The starting design is a 64-residue minibinder with three strands and a helix, set against an N-acetyltransferase family protein from Acinetobacter. All structures and binding outcomes described here come from computation, and none has been measured.

Target sequence: MKDMRRASLDLHSISAREVNETDWPWILDWFKDPILDKELGPMDEEWLNYVLNKQDGPELVVMSDNQPIALVGCVWSLTNDGLHSITDLAVHPAYRGCGIGKSAVECLFKWPNHPPSKGWQAFVALENKSAQSFFIGIGWDMKGIDEDMYVFSFIHK

Starting design: MARLRIRAREVRVPASEAEEVADLIRNGDLPDGDRRRLNVARIRLLYDGDDTVRIRFWYVVEED

A model of the two together, with the target as the first chain:
Amino acid sequence: MKDMRRASLDLHSISAREVNETDWPWILDWFKDPILDKELGPMDEEWLNYVLNKQDGPELVVMSDNQPIALVGCVWSLTNDGLHSITDLAVHPAYRGCGIGKSAVECLFKWPNHPPSKGWQAFVALENKSAQSFFIGIGWDMKGIDEDMYVFSFIHK
Amino acid sequence: MARLRIRAREVRVPASEAEEVADLIRNGDLPDGDRRRLNVARIRLLYDGDDTVRIRFWYVVEED
């Protein structure tokens, strides 16, 4: 018949905006998922205050039409020859495996007015096999282990 | 010329010590190095259960 997951998600109408305080209830609801909670939670008021007030990089809600489908955030590189660091990537639990994580990373790449850098990096816990597989699957370079975290990078051009 | 880099690290601590250790990290102090003045860009407390906390932090180093 039809693929309900693919049919209910239009990846061609993906947009992004900054997190705001009205997002808090659905963020809390997402983090009832034990996988998200383990790697990014618990979500608390300290996290919320930080992301609402941070100036070191955006925290974005990725939208498909009117529905939030991912959270993605970063800290900008401090120098032209450094790397921006992805610090948050959460995909709606019902839509895992639909390419949303890649789309969320692309939203960061397209976000306006970010400072220059050589590219991007992410630090992934050794036990987080899902995140490791994700960055490998989207073609990032696995640079090795640094301080007991895997380092993945994507260099411009 | 100074080349500033962001690196990340994670330490695991008992939950009862987590806020104290997090405050030390925010102030750029870690007990496991002989000279540690960290310029911390971001810190995150990840509660793994009721006994332990993983403190993940992103910090700035200068590379020669």
């Amino acid at each position: 018949m039809k693929d309900m997951r693919r049919a209910s998600l239009d990846l061609h109408s993906i947009s992004a905006r900054e997190v705001n305080e009205t997002d808090w209830p659905w963020i809390l609801d997402w983090f009832k998922d034990p996988i998200l909670d383990k790697e990014l939670g618990p979500m608390d008021e300290e996290w919320l205050n930080y992301v609402l007030n941070k100036q070191d990089g955006p925290e974005l809600v990725v939208m498909s039409d009117n529905q939030p489908i991912a959270l993605v955030g970063c800290v900008w590189s401090l120098t032209n020859d450094g790397l921006h660091s992805i610090t948050d990537l959460a995909v709606h639990p019902a839509y895992r495996g639909c390419g949303i994580g890649k789309s969320a990373v692309e939203c960061l790449f397209k976000w306006p007015n970010h400072p220059p850098s050589k590219g991007w990096q992410a630090f992934v816990a050794l036990e987080n096999k899902s995140a490791q597989s994700f960055f490998i699957g989207i073609g990032w370079d696995m640079k090795g282990i640094d301080e007991d975290m895997y380092v993945f990078s994507f260099i411009h051009k | 010329m100074a080349r500033l880099r962001i690196r990340a690290r994670e330490v695991r601590v008992p939950a009862s010590e987590a806020e104290e250790v997090a405050d030390l990290i925010r102030n750029g102090d870690l007990p496991d190095g002989d000279r540690r003045r960290l310029n911390v860009a971001r810190i995150r407390l990840l509660y793994d259960g009721d006994d332990t906390v993983r403190i993940r932090f992103w910090y700035v180093v200068e590379e020669d």

The binder meets the target mainly through its strands. On the first, L4 rests on target L78, A8 lies against target F123, and I6 makes a backbone hydrogen bond to target Q121, while R5, R7 and R9 pair with the target's acidic D81, D146 and E147. From the second strand, R42 and R44 reach target D88, and L46 and Y47 lie on target L40 and P42. The third strand sets W58 against target T87 and F123, R56 against target M149, and V60 against target L78. The helix adds a salt bridge from R26 to target E46. Each variant below is compared with the template, meaning the best design up to that point, and every mutation is in the binder.

The first variant combines A8R and R54M, and it underperforms the starting design by a wide margin in silico. In the template, the small A8 sits against target F123, while R54 hydrogen bonds to the backbone of target K38 and forms a salt bridge with target E127. The variant cannot be placed on the target with confidence, so there are no new contacts to examine. Arginine may be too large for the space beside F123, and methionine cannot make the polar bonds of R54. Either could be responsible, and neither mutation is kept.

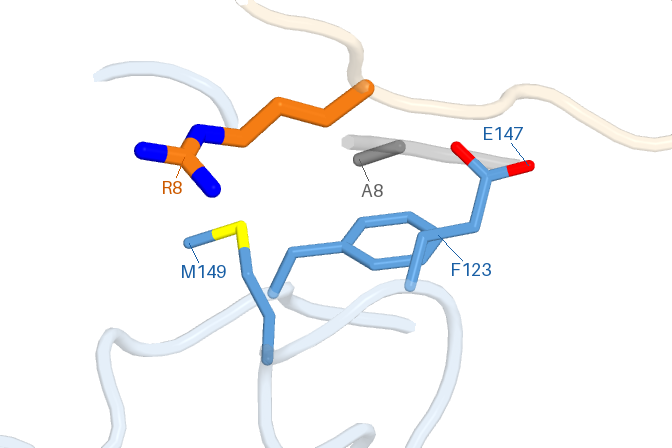
A8R is shown with target F123, E147 and M149, with the old side chain in gray, the new one in orange and the target's residues in blue. The close-ups each come from a single predicted structure, whose polar contacts are dashed; the text follows the consensus of the predictions, so the two can differ.

A41L, on the second strand, is predicted to boost binding. The alanine only grazes target Y50 and D56, and the leucine makes similarly light contact with target V75. Elsewhere, binder R44 gains a hydrogen bond to the backbone of target P42 but loses its salt bridge with target D88, and binder W58 comes away from target F123. A larger nonpolar side chain may fill the space near V75 better, although these mixed changes do not clearly explain the gain. The A41L design becomes the template.

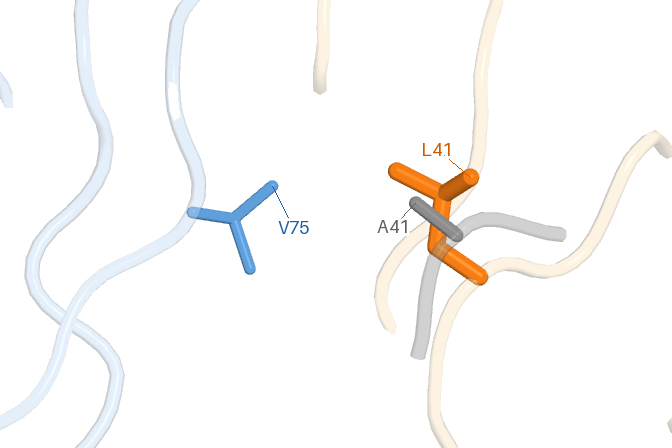
A41L is shown beside target V75.

With L41Y at the same position, the modelled interface deteriorates sharply. Tyrosine makes more contact than leucine does, pressing against both target D56 and V75. That extra contact need not be favorable: a rigid aromatic ring may crowd the site or screen the carboxylate of D56 from water. Leucine stays.

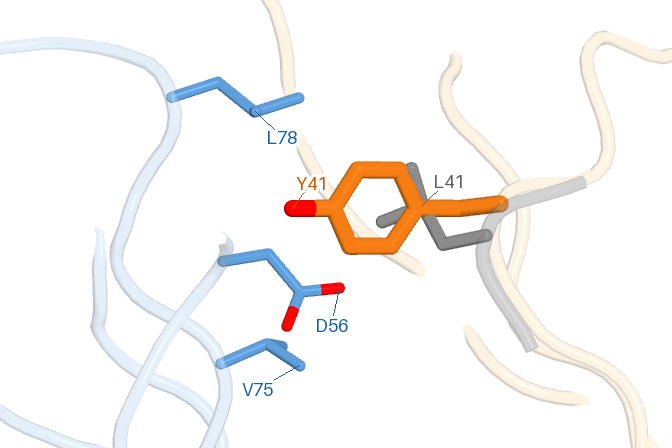
L41Y is shown among target D56, V75 and L78.

D32V leaves predicted binding about where it was. The position lies in a binder loop, and neither aspartate nor valine has a lasting contact with the target. Trading a charge for a nonpolar group here seems to matter little to the interface, and the template keeps D32.

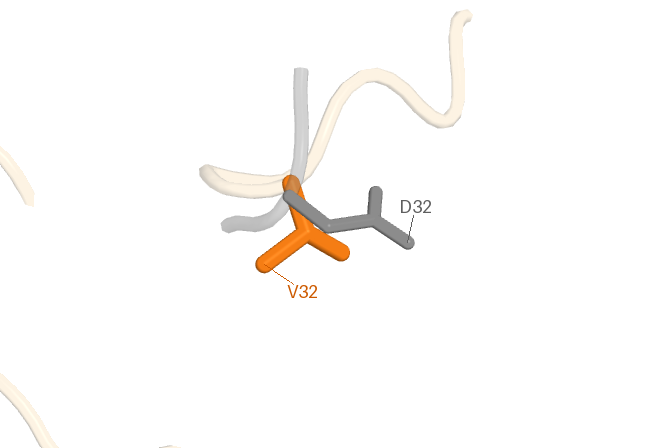
D32V is shown with no target residue close enough to be drawn.

On the first strand, R7S performs on a par with the template in silico. The arginine's salt bridge with target D146 gives way to a hydrogen bond from serine to the same residue. Binder R5 leaves target D81 and pairs with D146 instead, binder E10 gains a backbone hydrogen bond to target D148, and binder R9 loses its salt bridge with target E147. This arginine-rich strand appears able to redistribute its bonds across the acidic surface at little net cost. The mutation is not carried forward.

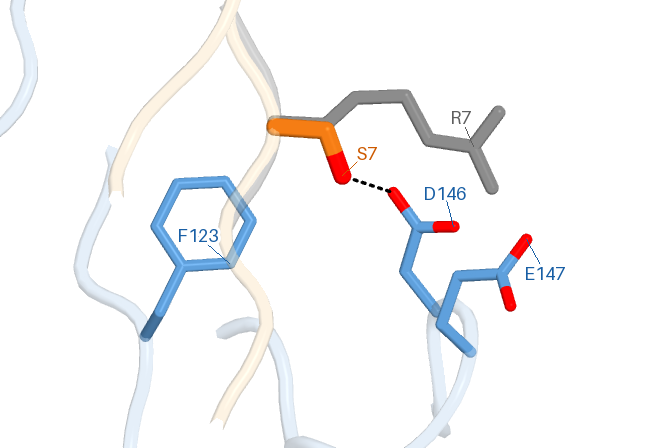
R7S is shown with target F123, D146 and E147.

The pair R44H and D48E is about level with the template by the score. R44 lies on target W47 and hydrogen bonds to the backbone of target L40 and P42, whereas the shorter histidine only brushes target T87 and D88. Binder D48 lightly touches target K38, and its glutamate replacement comes near the like charge of target E127. Binder R42 also approaches a like charge, target K54, while binder W58 regains its contact with target F123. That recovered packing may offset the losses, but the contacts do not fully account for the even result. Neither mutation is adopted.

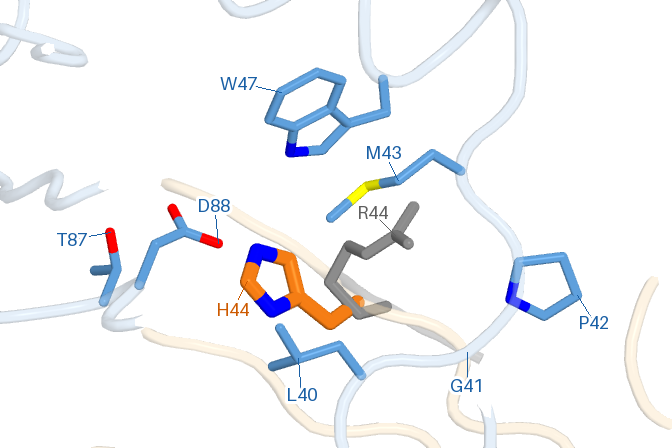
R44H is shown with target L40, G41, P42, W47, T87 and D88.

For L46M, the modelled interface holds steady. Leucine rests on target L40, and methionine preserves that contact while extending to target G41. Both are nonpolar and of similar volume, which probably lets either cover this patch. The template retains L46.

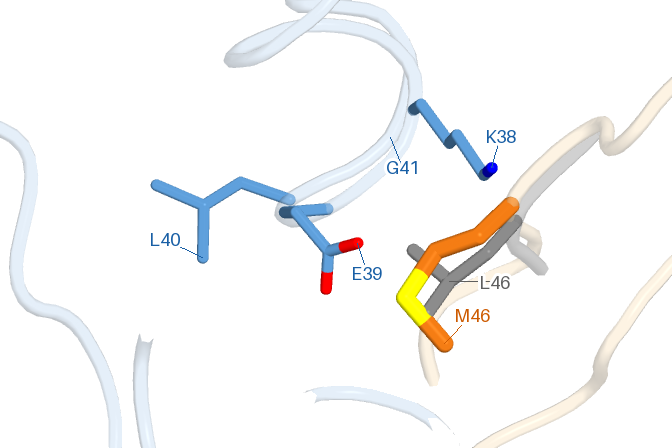
L46M is shown next to target K38, E39, L40 and G41.

One residue along, Y47R outperforms the template in silico. The tyrosine lies against target P42. Arginine keeps that contact, reaches target D37 to pack against it and form a salt bridge, and makes a hydrogen bond between its own backbone and that of target G41. In addition, binder R44 recovers its salt bridge with target D88, and binder W58 returns to target F123. Arginine likely suits this spot because its aliphatic stem can cover the proline while its charged tip meets the aspartate. The template now carries A41L and Y47R.

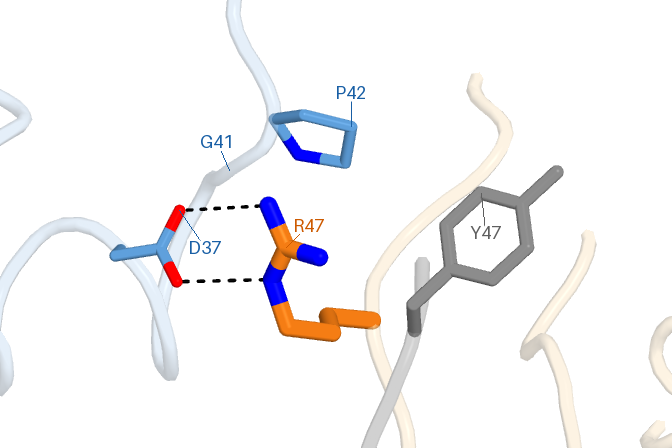
Y47R is shown with target D37, G41 and P42.

R35H makes no appreciable difference to predicted binding. Neither the arginine nor the histidine at this loop position stays in touch with the target. A positive charge presumably does little for the interface without an acidic partner in reach. R35 remains.

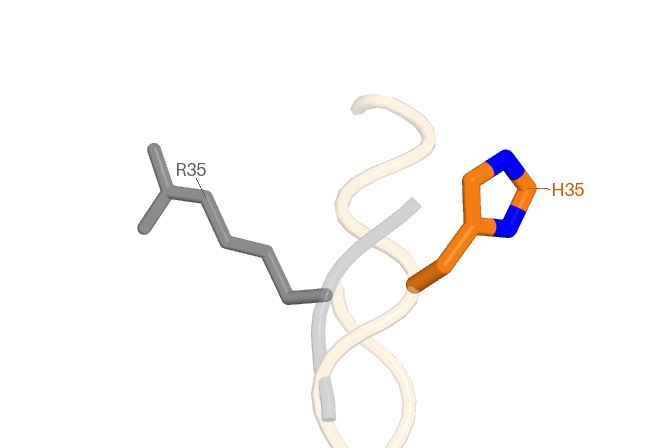
R35H is shown with no target residue near enough to appear.

In the binder's helix, E19Q comes out roughly even by the score. The mutation removes a negative charge while preserving the side chain's shape, and neither residue engages the target in a sustained way. The template is unchanged.

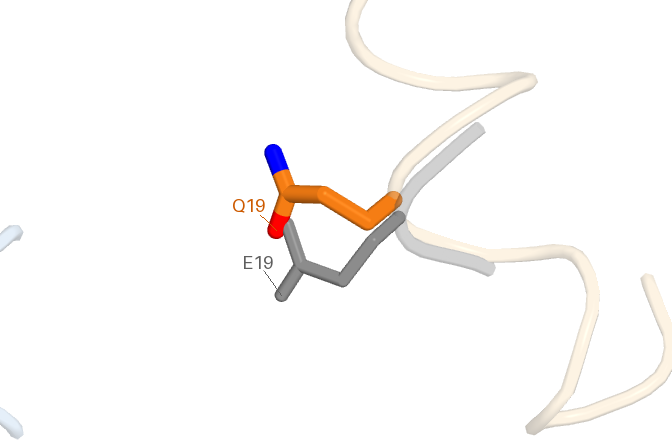
E19Q is shown with no target residue in drawing range.

L41M roughly matches the template in silico. In this template, the leucine lightly touches target Y50 and D56, while methionine settles against target V75. Taken with the earlier variants, this suggests that position 41 favors a medium-sized, nonaromatic hydrophobic side chain, larger than alanine but less bulky and rigid than tyrosine. Leucine is retained.

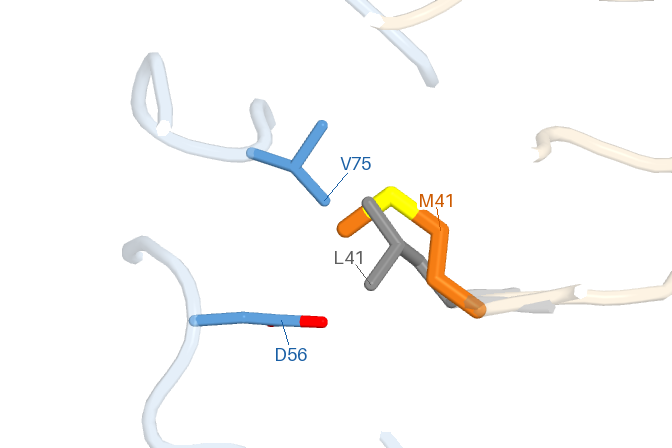
L41M is shown beside target D56 and V75.

Together, L41A and L46I are predicted to diminish binding greatly. Alanine at position 41 grazes target Y50 and D56 much as leucine does. Isoleucine at position 46 gives up the packing on target L40 and only skims target K38, E39 and G41. On the same strand, binder R47 loses its packing and salt bridge with target D37, and binder R44 loses its hydrogen bond to the backbone of target P42. Isoleucine branches close to the backbone, which may shift this stretch of the strand. However, L41A also undoes an earlier gain, so the drop cannot be assigned to L46I alone. Both leucines stay.

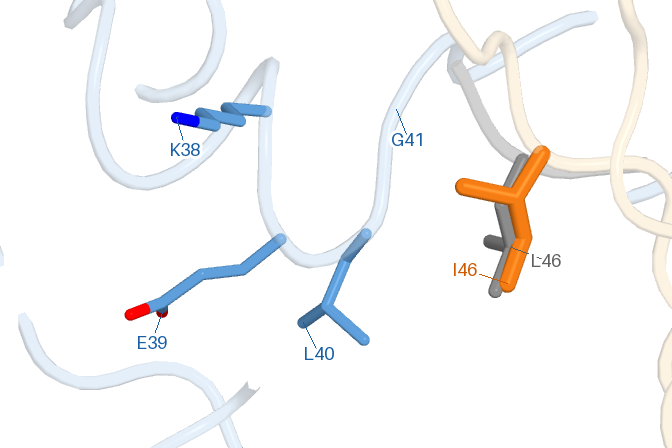
L46I is shown next to target K38, E39, L40 and G41.

The variant with M1S and Y59F is superior by the score. The N-terminal residue has no persistent target contact as either methionine or serine. On the third strand, Y59 only just reaches target E147, whereas phenylalanine packs against it, and binder R36 gains a salt bridge with the same glutamate. Removing the hydroxyl may let the ring settle on the glutamate's aliphatic part and leave the carboxylate open to R36. This makes Y59F the more plausible contributor, though it is not tested alone. Both mutations join A41L and Y47R in the template.

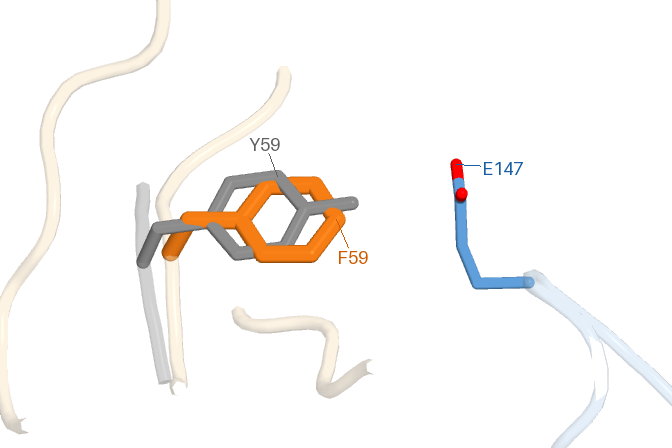
Y59F is shown against target E147.

With I6V, the modelled interface is of much the same quality. The isoleucine packs against target L78 and makes a backbone hydrogen bond to target Q121. Valine, one carbon smaller, keeps the hydrogen bond but loses the packing, and binder R3 loses a salt bridge with target D81. The backbone bond may matter more here than the side chain's reach. The template keeps I6.

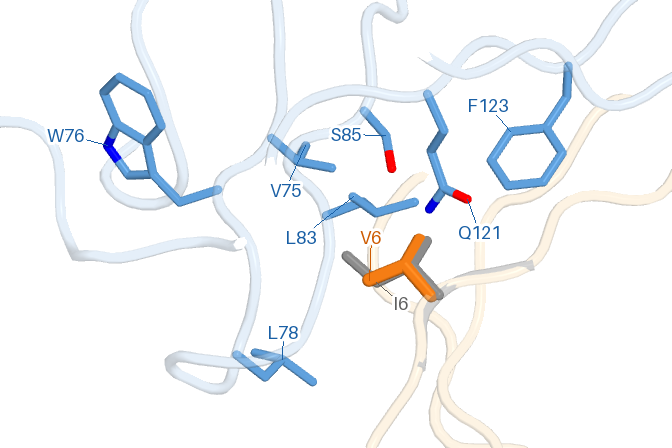
I6V is shown among target V75, W76, L78, L83, S85, Q121 and F123.

R42D, a charge reversal on the second strand, is far inferior by the score. The arginine lies against target Y50, hydrogen bonds to target T87 and forms a salt bridge with target D88. Aspartate retains only the contact with Y50. The losses spread as well: binder R44 gives up its hydrogen bonds to the backbone of target L40 and P42, and binder R3 parts from target D81. A short, negative side chain probably can neither reach T87 nor sit comfortably near D88, and it may unsettle the rest of the strand. R42 stays.

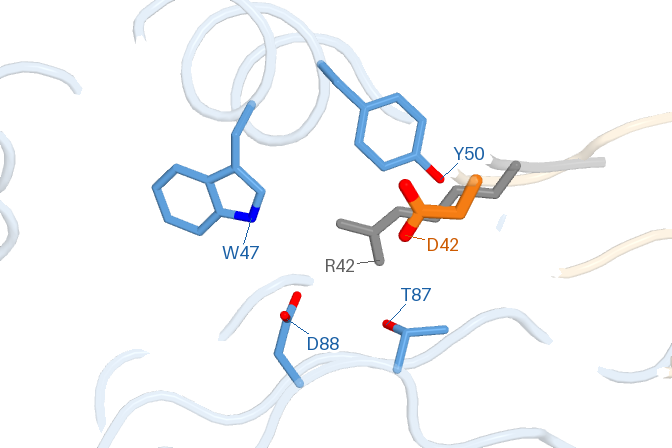
R42D is shown with target W47, Y50, T87 and D88.

When E10Q and W58H are made together, the variant underperforms in silico. Binder E10 sits near the like charge of target E127, and glutamine turns that encounter into a hydrogen bond, which looks favorable. Histidine at position 58 touches target T87 and F123 just as tryptophan does, but with a smaller, more polar ring. Reduced hydrophobic coverage could outweigh the new bond, although the contacts alone do not explain the decline and the two mutations are not separated. Neither is kept.

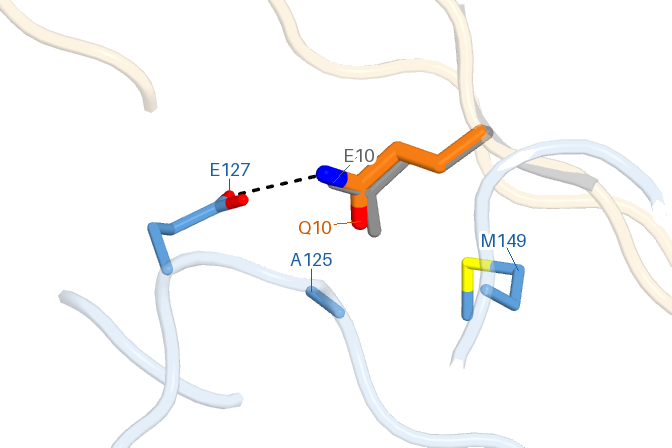
E10Q is shown with target A125, E127 and M149.

The best design overall carries M1S, A41L, Y47R and Y59F. It outperforms the starting design by a wide margin in silico, and its interface is predicted with confidence.

Final design: SARLRIRAREVRVPASEAEEVADLIRNGDLPDGDRRRLNVLRIRLLRDGDDTVRIRFWFVVEED

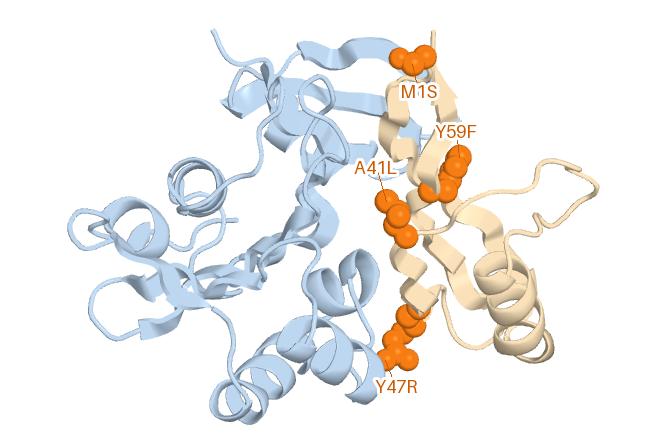
The whole final complex is shown with the target in pale blue, the binder in pale orange and the side chains that differ from the start as orange spheres.

Against this target, the predictions favor a strand surface that brings arginines to acidic residues and fits nonpolar side chains between them. The clearest support is for binder R42, which meets target T87 and D88, and binder R47, which spans target P42 and D37. Binder position 41 does best with leucine or methionine near target V75, and position 46 takes either against target L40. Phenylalanine at binder position 59, beside target E147, is favored with the caveat that it arrives together with M1S.

Binder A8 and W58 on target F123, and binder R54 at the backbone of target K38, are sensible to retain, though the evidence comes only from paired mutations. The models are more tolerant at binder positions 6 and 7, where valine and serine preserve a bond to the target, and they are indifferent to the changes tried at positions 19, 32 and 35, away from the interface. The predictions argue most directly against aspartate at binder position 42 and tyrosine at 41, and also against the combinations of A8R with R54M, L41A with L46I, and E10Q with W58H.